Target, the surface antigen domain-containing protein from Ramlibacter: MQPLAWTLLAGLGVACPLAWSQGVRSAQDTPLAMFDDEDIRLMQGAIQQALDSGQRVEWRNDKTRSRGTATPSPAATENCRNLAVENRHKSKVGNMKYQFCKVDGTWKAVS

Starting nanobody, numbered sequentially rather than by an antibody scheme: DVQLQASGGGSVQAGGSLRLSCVASQNISSMWIIGWYRQVPGSQRERVALITRRGTIYAGSVEGRFTISRDNAKNSIYLQMNNLKPEDSAVYYCRAVNFSSYWGQGTQVTVSS

Folding the sequences together gives this model.
């Protein structure tokens, strides 16, 4: 898909490298913010699988050079699990910690 | 399921300001990403401003002119757009992401010279 509007915007973007660099620079420290829709779906699926199985799950998207892991561990409350999520986008790495508890058969983030 | 309703779009002259609002039907304090995207016809949606757990992130083209904020008590996300330029004309969409991805309907912003 090559829209005429994008071609004109791409031309302006190329002619204004500072704006292009600022956009890329601002996103480099938070891989999650740089994930496309497929990356987010893969990450969400890995989180679900890790919570369900209690086992570490990895995912990868070579198209965007994105990847991550979801590593569950026991929580103090029996129906909950802690989850360490590592995300990678190109050379940038981000780590997040969540706690999920199972409510009516469904995992819900509580922290 | 989370419903998002975006509003606040309109027409304005270059240099003007608009404030977009997005109201969520449920608590947004636990969302991993919340924020605004925009789309010009024939192009892919582009990131404009996001709030993540590590802070806020802006597209380079809007940095210094746009400010994203949220009010968790009102389940709302805002985008204050100052010093608007014709190239800011687009349909603006709010988004929230956790286990699932949620999109609001668009609100049109038109900036004339």
């Amino acid at each position: 898909m090559q829209p005429l509007a994008w071609t004109l915007l791409a031309g302006l973007g190329v002619a204004c490298p500072l704006a292009w660099s600022q956009g890329v620079r601002s996103a480099q420290d938070t891989p999650l913010a740089m994930f496309d829709d497929e990356d987010i779906r893969l990450m969400q699926g890995a989180i679900q699988q890790a919570l369900d199985s209690g086992q570490r799950v990895e995912w990868r998207n070579d198209k965007t050079r994105s990847r991550g892991t979801a590593t569950p561990s026991p929580a103090a409350t029996e129906n909950c699990r802690n989850l360490a999520v590592e995300n990678r986008h190109k050379s940038k790495v981000g780590n997040m910690k969540y706690q999920f508890c199972k409510v009516d058969g469904t995992w819900k983030a509580v922290s | 399921d989370v419903q998002l309703q975006a509003s606040g779009g309109g027409s304005v002259q270059a240099g003007g300001s608009l404030r977009l609002s997005c109201v969520a039907s449920q608590n947004i304090s636990s969302m991993w990403i919340i924020g605004w995207y925009r789309q010009v016809p024939g192009s892919q949606r582009e990131r404009v401003a996001l709030i993540t757990r590590r802070g806020t992130i802006y597209a380079g083209s809007v940095e210094g002119r746009f400010t994203i904020s949220r009010d968790n008590a009102k389940n709302s996300i805002y985008l204050q757009m100052n010093n608007l330029k014709p190239e800011d004309s687009a349909v603006y969409y709010c988004r929230a992401v956790n286990f699932s991805s949620y999109w609001g309907q668009g609100t049109q912003v038109t900036v004339s010279s």

All structures and outcomes here were computed, and none was measured experimentally.

## Candidate 1

I57V/N98Y/F99G was likely a major setback relative to the starting design, the first template. In that design, CDR2 Ile57 lay against target Thr30 and Ala33, while in CDR3 the Asn98 backbone hydrogen-bonded to target Gln44 and Phe99 met target Phe100. The candidate could not be placed reliably. Losing the Phe99 ring may have hurt, but that mutation was not isolated.

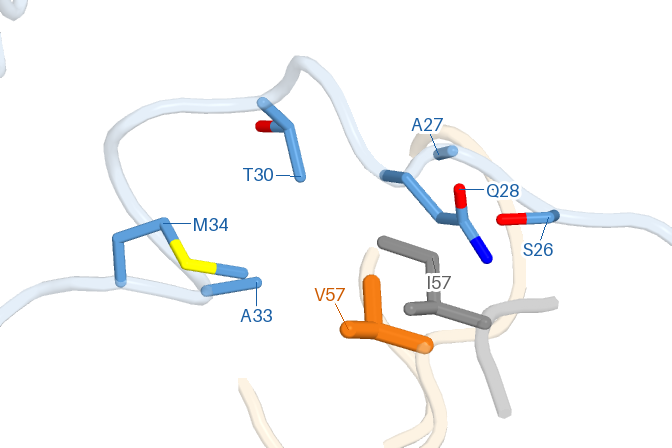
I57V, with the old side chain in gray, the new in orange, and target residues including Thr30 and Ala33 in blue. These views use one predicted model apiece and draw its polar contacts as dashes; the discussion ignores those that don't recur across predictions.

## Candidate 2

The binder bearing W32R was predicted to perform like the template, which was kept. Trp32 in CDR1 had covered target Met43, Ile47 and Tyr98. In a shifted pose, arginine lay along target Leu32, Met96 and Tyr98 and hydrogen-bonded to Tyr98 and the Lys97 backbone. CDR3 lost its backbone bonds to target Gln44, perhaps offsetting the gains.

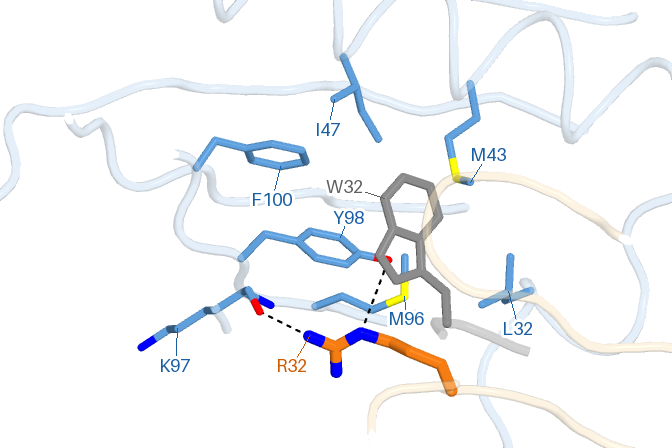
W32R among target Leu32, Met43, Met96, Lys97 and Tyr98.

## Candidate 3

With W32V, the nanobody likely ranked below the template as a binder, and the mutation was dropped. No dependable pose emerged. Valine may have been too short to reach the hydrophobic target surface that tryptophan had covered.

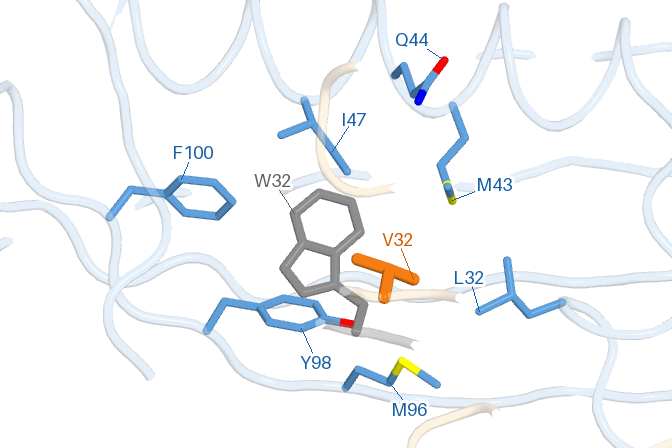
W32V beside target Met43, Ile47 and Tyr98.

## Candidate 4

Predicted binding by the I57T/F99V/S101V candidate trailed that of the template, which stayed. Binder Ile57 and Phe99 had both packed against the target, whereas Ser101 in CDR3 only grazed target Ile40 and Gln44. The new pose was too uncertain for contacts to explain the decline.

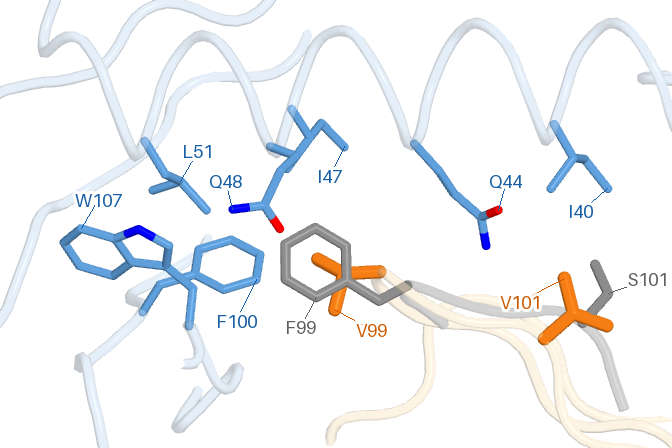
F99V and S101V with target Ile40, Gln44, Ile47 and Phe100.

## Candidate 5

Benchmarked against the template, I33V/R53S/F99Y ranked about equally for predicted binding and was not adopted. The pose moved, and CDR1 position 33 lost its contact with target Leu32. CDR2 position 53 traded packing against target Tyr98 for a hydrogen bond to the Gln28 backbone. Binder Tyr99 reached target Ala109 as well as Phe100, and binder Asp1 gained a salt bridge to target Lys108. Gains and losses may have cancelled.

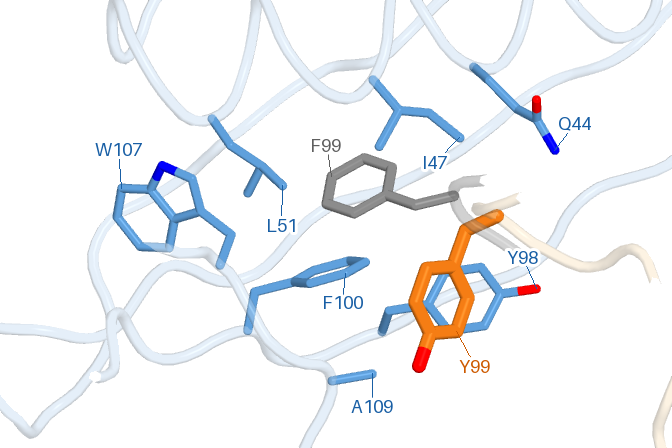
F99Y near target Phe100, Trp107 and Ala109.

## Candidate 6

W32I/R54Q/S101T was likely a large improvement and became the template. In an altered pose, Ile32 retained target Met43 and Tyr98, and Gln54 in CDR2 touched target Met96 as well as Thr30. Thr101 hydrogen-bonded to target Gln44, which serine had only brushed. Binder Ser30, Thr52 and Arg53 also gained packing against target Ala109, Leu32 and Met96, respectively. A more compact hydrophobic residue at 32 may have let the loops settle closer, but no single mutation could be credited.

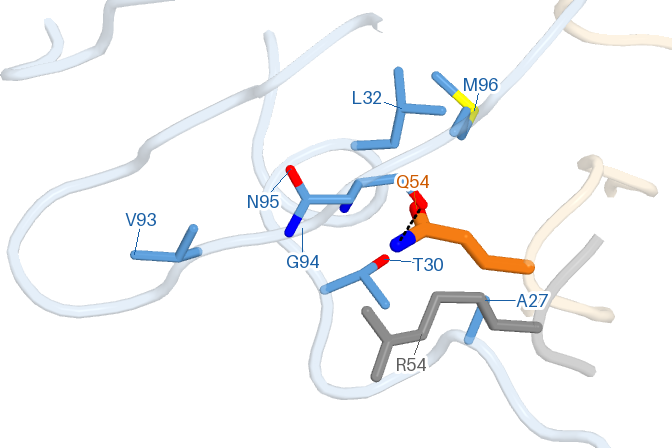
R54Q beside target Thr30, Leu32 and Met96.

## Candidate 7

The binder bearing I57S/N98Q was predicted to outperform the template and replaced it. Ile57 had rested on target Ala27, Gln28 and Ala33. Serine gave up Ala33 but added a hydrogen bond to Gln28, whose amide plausibly suited a hydroxyl. Gln98 preserved the backbone bond to target Gln44. Elsewhere, binder Leu50 picked up target Ala33 and binder Ile32 reached target Leu32. Either mutation could have driven the gain.

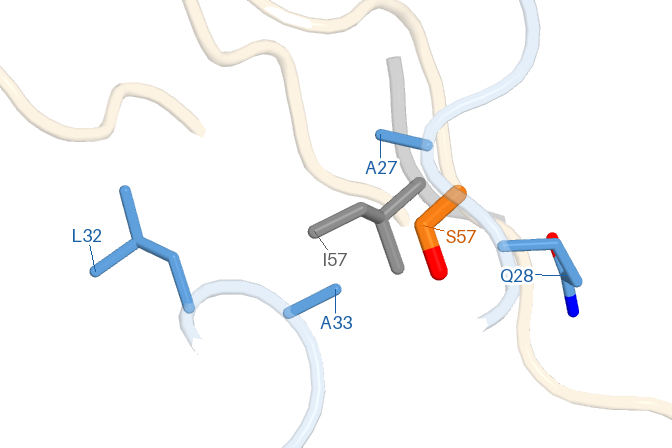
I57S with target Ala27, Gln28, Leu32 and Ala33.

## Candidate 8

With I32L, the nanobody likely ranked alongside the template as a binder, so Ile32 stayed. Leucine held on to target Tyr98 but no longer packed against Leu32 or Met43. This suggested that the position tolerated different branching in a hydrophobic side chain of the same size.

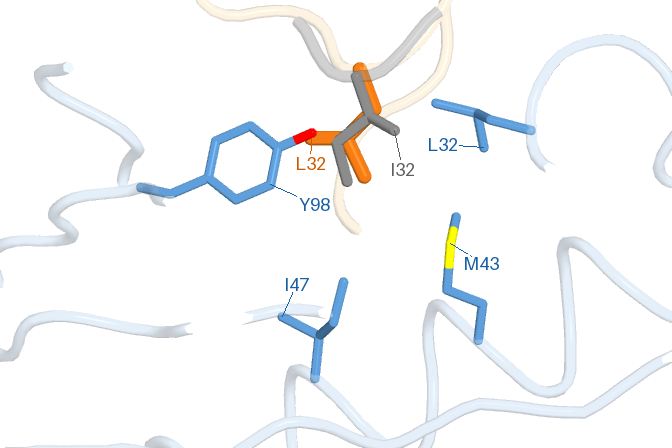
I32L among target Leu32, Met43, Ile47 and Tyr98.

## Candidate 9

Modelled binding by Q54D/Y58D/T101S fell short of the template's, and the candidate was set aside. Position 54 left target Thr30 and Met96 for Asp29, forming hydrogen bonds but bringing negative charges together. CDR2 position 58 lost its backbone bond to target Gln28, while Ser101 still bonded to target Gln44. Binder Thr56 also lost its backbone pairing with target Arg25, and Ile32 its contact with target Met43. Repulsion and a loosened CDR2 were plausible causes.

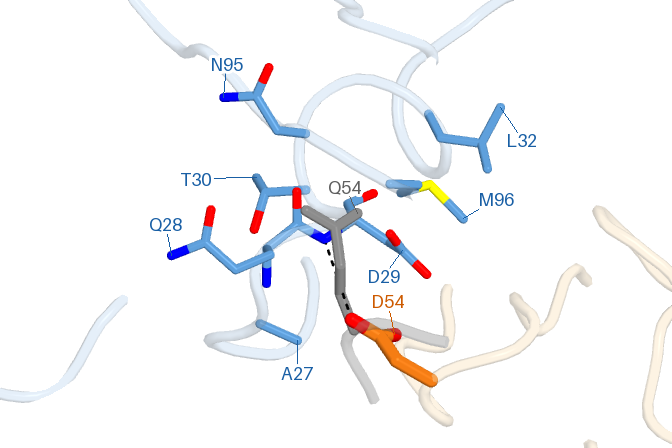
Q54D near target Asp29, Thr30 and Met96.

## Candidate 10

Against the template, T52I/R53I/G55D ranked far lower for predicted binding and was discarded. Within CDR2, Ile52 still met target Leu32. Ile53 packed against target Tyr98 and Phe100 but could not replace arginine's hydrogen bonds to the Lys97 and Ser111 backbones. Where glycine had made little contact, Asp55 formed a salt bridge with target Arg25 and a hydrogen bond to Tyr98. The pose shifted, and binder Ile32 came off target Leu32 and Met43. The losses apparently outweighed the new polar contacts.

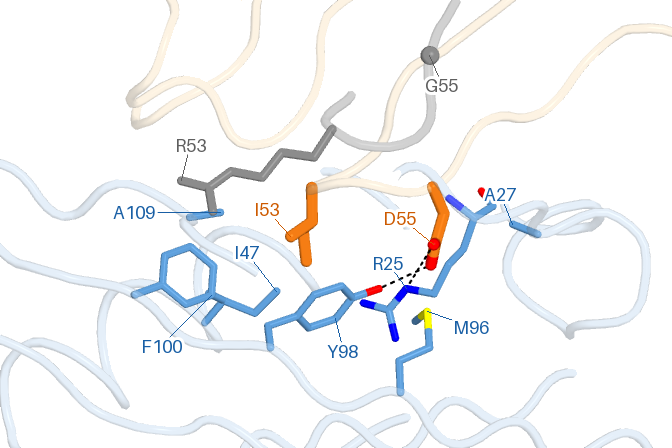
R53I and G55D with target Arg25, Met96, Tyr98 and Phe100.

## Candidate 11

I33L/S57Y/S100T was likely a wash, leaving the template unchanged. Leu33 kept target Leu32 but lost Ile40. Tyr57 exchanged serine's hydrogen bond to target Gln28 for added packing against Ala33 and Met34, and CDR3 Thr100 maintained the backbone bond to target Gln44. The broader aromatic contact may have just repaid what was lost.

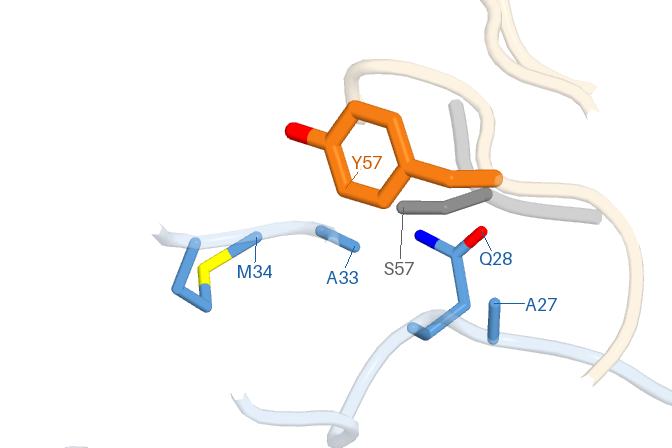
S57Y beside target Ala27, Gln28, Ala33 and Met34.

## Candidate 12

The binder bearing R95K/Q98F was predicted to underperform the template and was not retained. In CDR3, Lys95 preserved arginine's salt bridge to target Asp37, while Phe98 kept the backbone bond to target Gln44 and added packing against Phe100 and Ala109. Apart from binder Ile32 losing target Tyr98, the contacts offered little explanation.

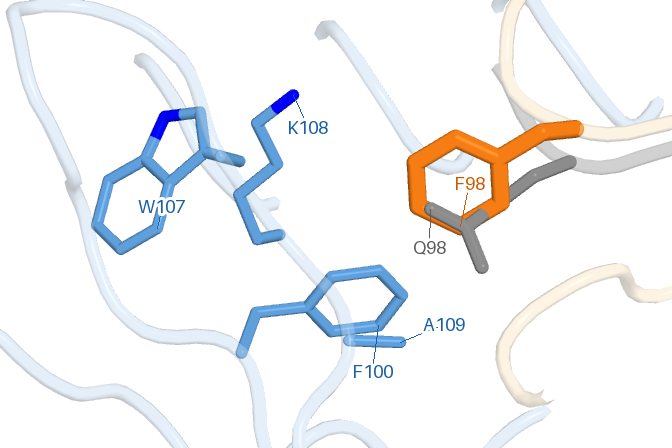
Q98F near target Phe100, Trp107, Lys108 and Ala109.

## Candidate 13

With I33R/Y58F/S100T, the nanobody likely ranked far below the template as a binder, and the template stood. Arg33 kept isoleucine's contacts with target Leu32 and Ile40 and added hydrogen bonds to the Leu32 and Phe35 backbones. Phe58 lost the backbone bond to target Gln28, while Thr100 still bonded to target Gln44. Since S100T had appeared in a neutral candidate, suspicion fell on placing a charge among hydrophobic residues or on the loss at 58.

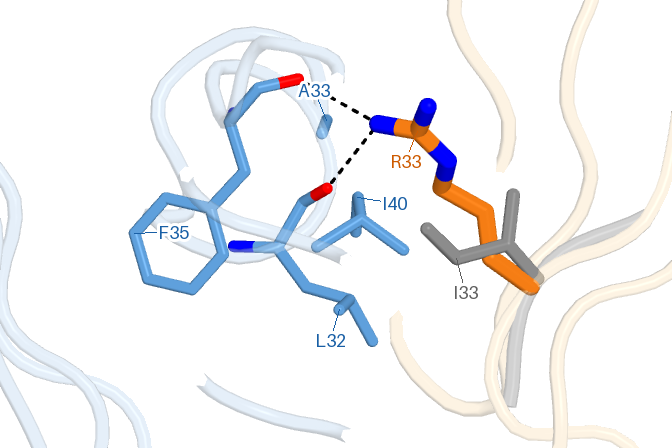
I33R among target Leu32, Ala33, Phe35 and Ile40.

## Candidate 14

Computed binding by the Q54W candidate trailed that of the template, so Gln54 remained. Tryptophan kept glutamine's contacts with target Thr30 and Met96 and spread onto Ala27, Leu32, Gly94 and Asn95. The wider footprint did not explain the decline, though the bulky ring may have fitted awkwardly.

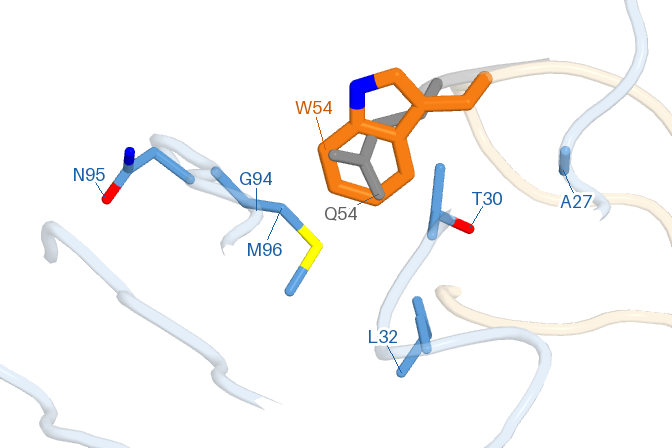
Q54W with target Ala27, Thr30, Leu32, Gly94, Asn95 and Met96.

## Candidate 15

Compared with the template, F99L ranked higher for predicted binding and was carried forward. Phe99 had sat against target Ile47, Gln48, Leu51, Phe100 and Trp107, and leucine kept all but the polar Gln48. Binder Ser30 and Gln98 gained hydrogen bonds to the target backbone at Ser111 and Ala109, respectively. Leucine may have filled this hydrophobic patch between helix and strands while letting neighbouring residues approach more closely.

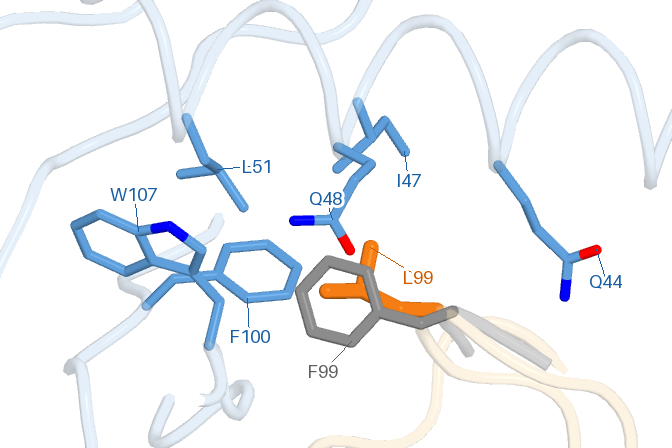
F99L among target Ile47, Gln48, Leu51, Phe100 and Trp107.

## Candidate 16

I32K/I33Y/L50F was likely a severe setback and was rejected. In the template, Ile32 had contacted target Leu32, Met43 and Tyr98, Ile33 had met target Leu32 and Ile40, and Leu50 in CDR2 had touched target Ala33. No trustworthy pose was obtained. Adding a charge and two rings may have overcrowded this largely hydrophobic region.

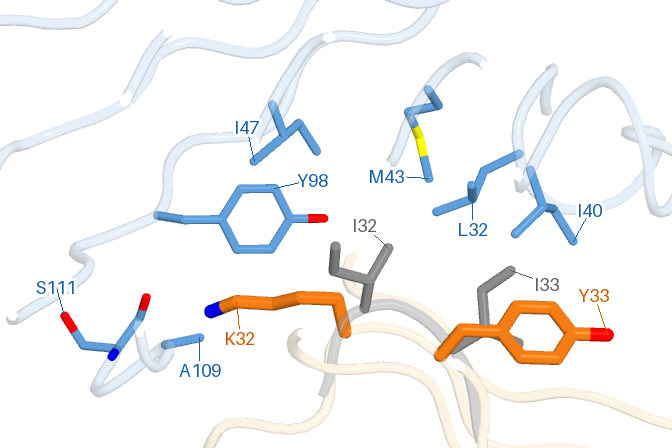
I32K and I33Y laid onto the template's pose, near target Leu32, Ile40, Met43 and Tyr98.

## Final design

Candidate 15 was the best overall. It carried W32I/R54Q/I57S/N98Q/F99L/S101T and ranked far above the starting nanobody in predicted binding.

Final sequence: DVQLQASGGGSVQAGGSLRLSCVASQNISSMIIIGWYRQVPGSQRERVALITRQGTSYAGSVEGRFTISRDNAKNSIYLQMNNLKPEDSAVYYCRAVQLSTYWGQGTQVTVSS

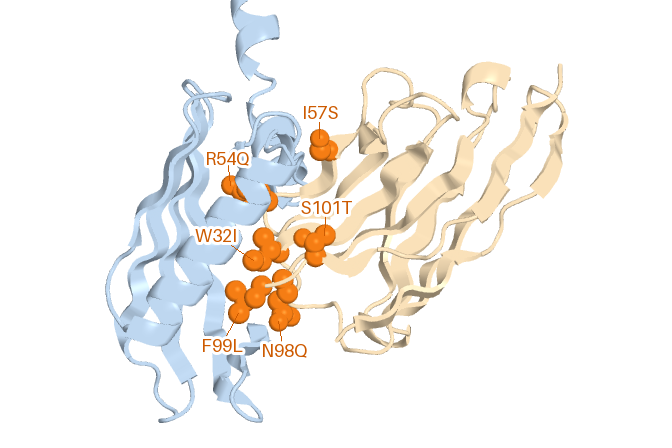
The whole final complex, with the target in pale blue, the binder in pale orange, and side chains that differ from the start as orange spheres.

## What the target wanted

The predictions favored medium-sized aliphatic side chains on the target's hydrophobic surfaces: binder Ile32 and Ile33 against target Leu32, Ile40, Met43 and Tyr98, and binder Leu99 against target Ile47, Leu51, Phe100 and Trp107. Leucine over phenylalanine at 99 was the only gain traced to a single mutation. Position 32 allowed some latitude, since leucine matched isoleucine and arginine matched tryptophan, but the shorter valine fell below tryptophan.

Around this core, the favored designs used polar side chains. Binder Arg53 bonded to the target's Lys97 and Ser111 backbones, Gln54 rested on target Thr30 and Met96, Ser57 bonded to target Gln28, Arg95 paired with target Asp37, and Thr101 bonded to target Gln44. Most were varied only in combination, and neutral candidates had replaced Arg53 or Ser57. Backbone hydrogen bonds also tied binder Thr56 and Tyr58 to the target's Arg25 to Gln28 loop, and binder Gln98 and Ser100 to target Gln44.

The predictions disfavored tryptophan at binder position 54. Less certainly, because the mutations came in groups, they disfavored aspartate in CDR2, arginine or tyrosine at 33, aromatic residues at 98, and glycine or valine at 99. Extra contacts alone did not reliably improve predicted binding, and larger side chains often ranked no better than the compact ones they replaced.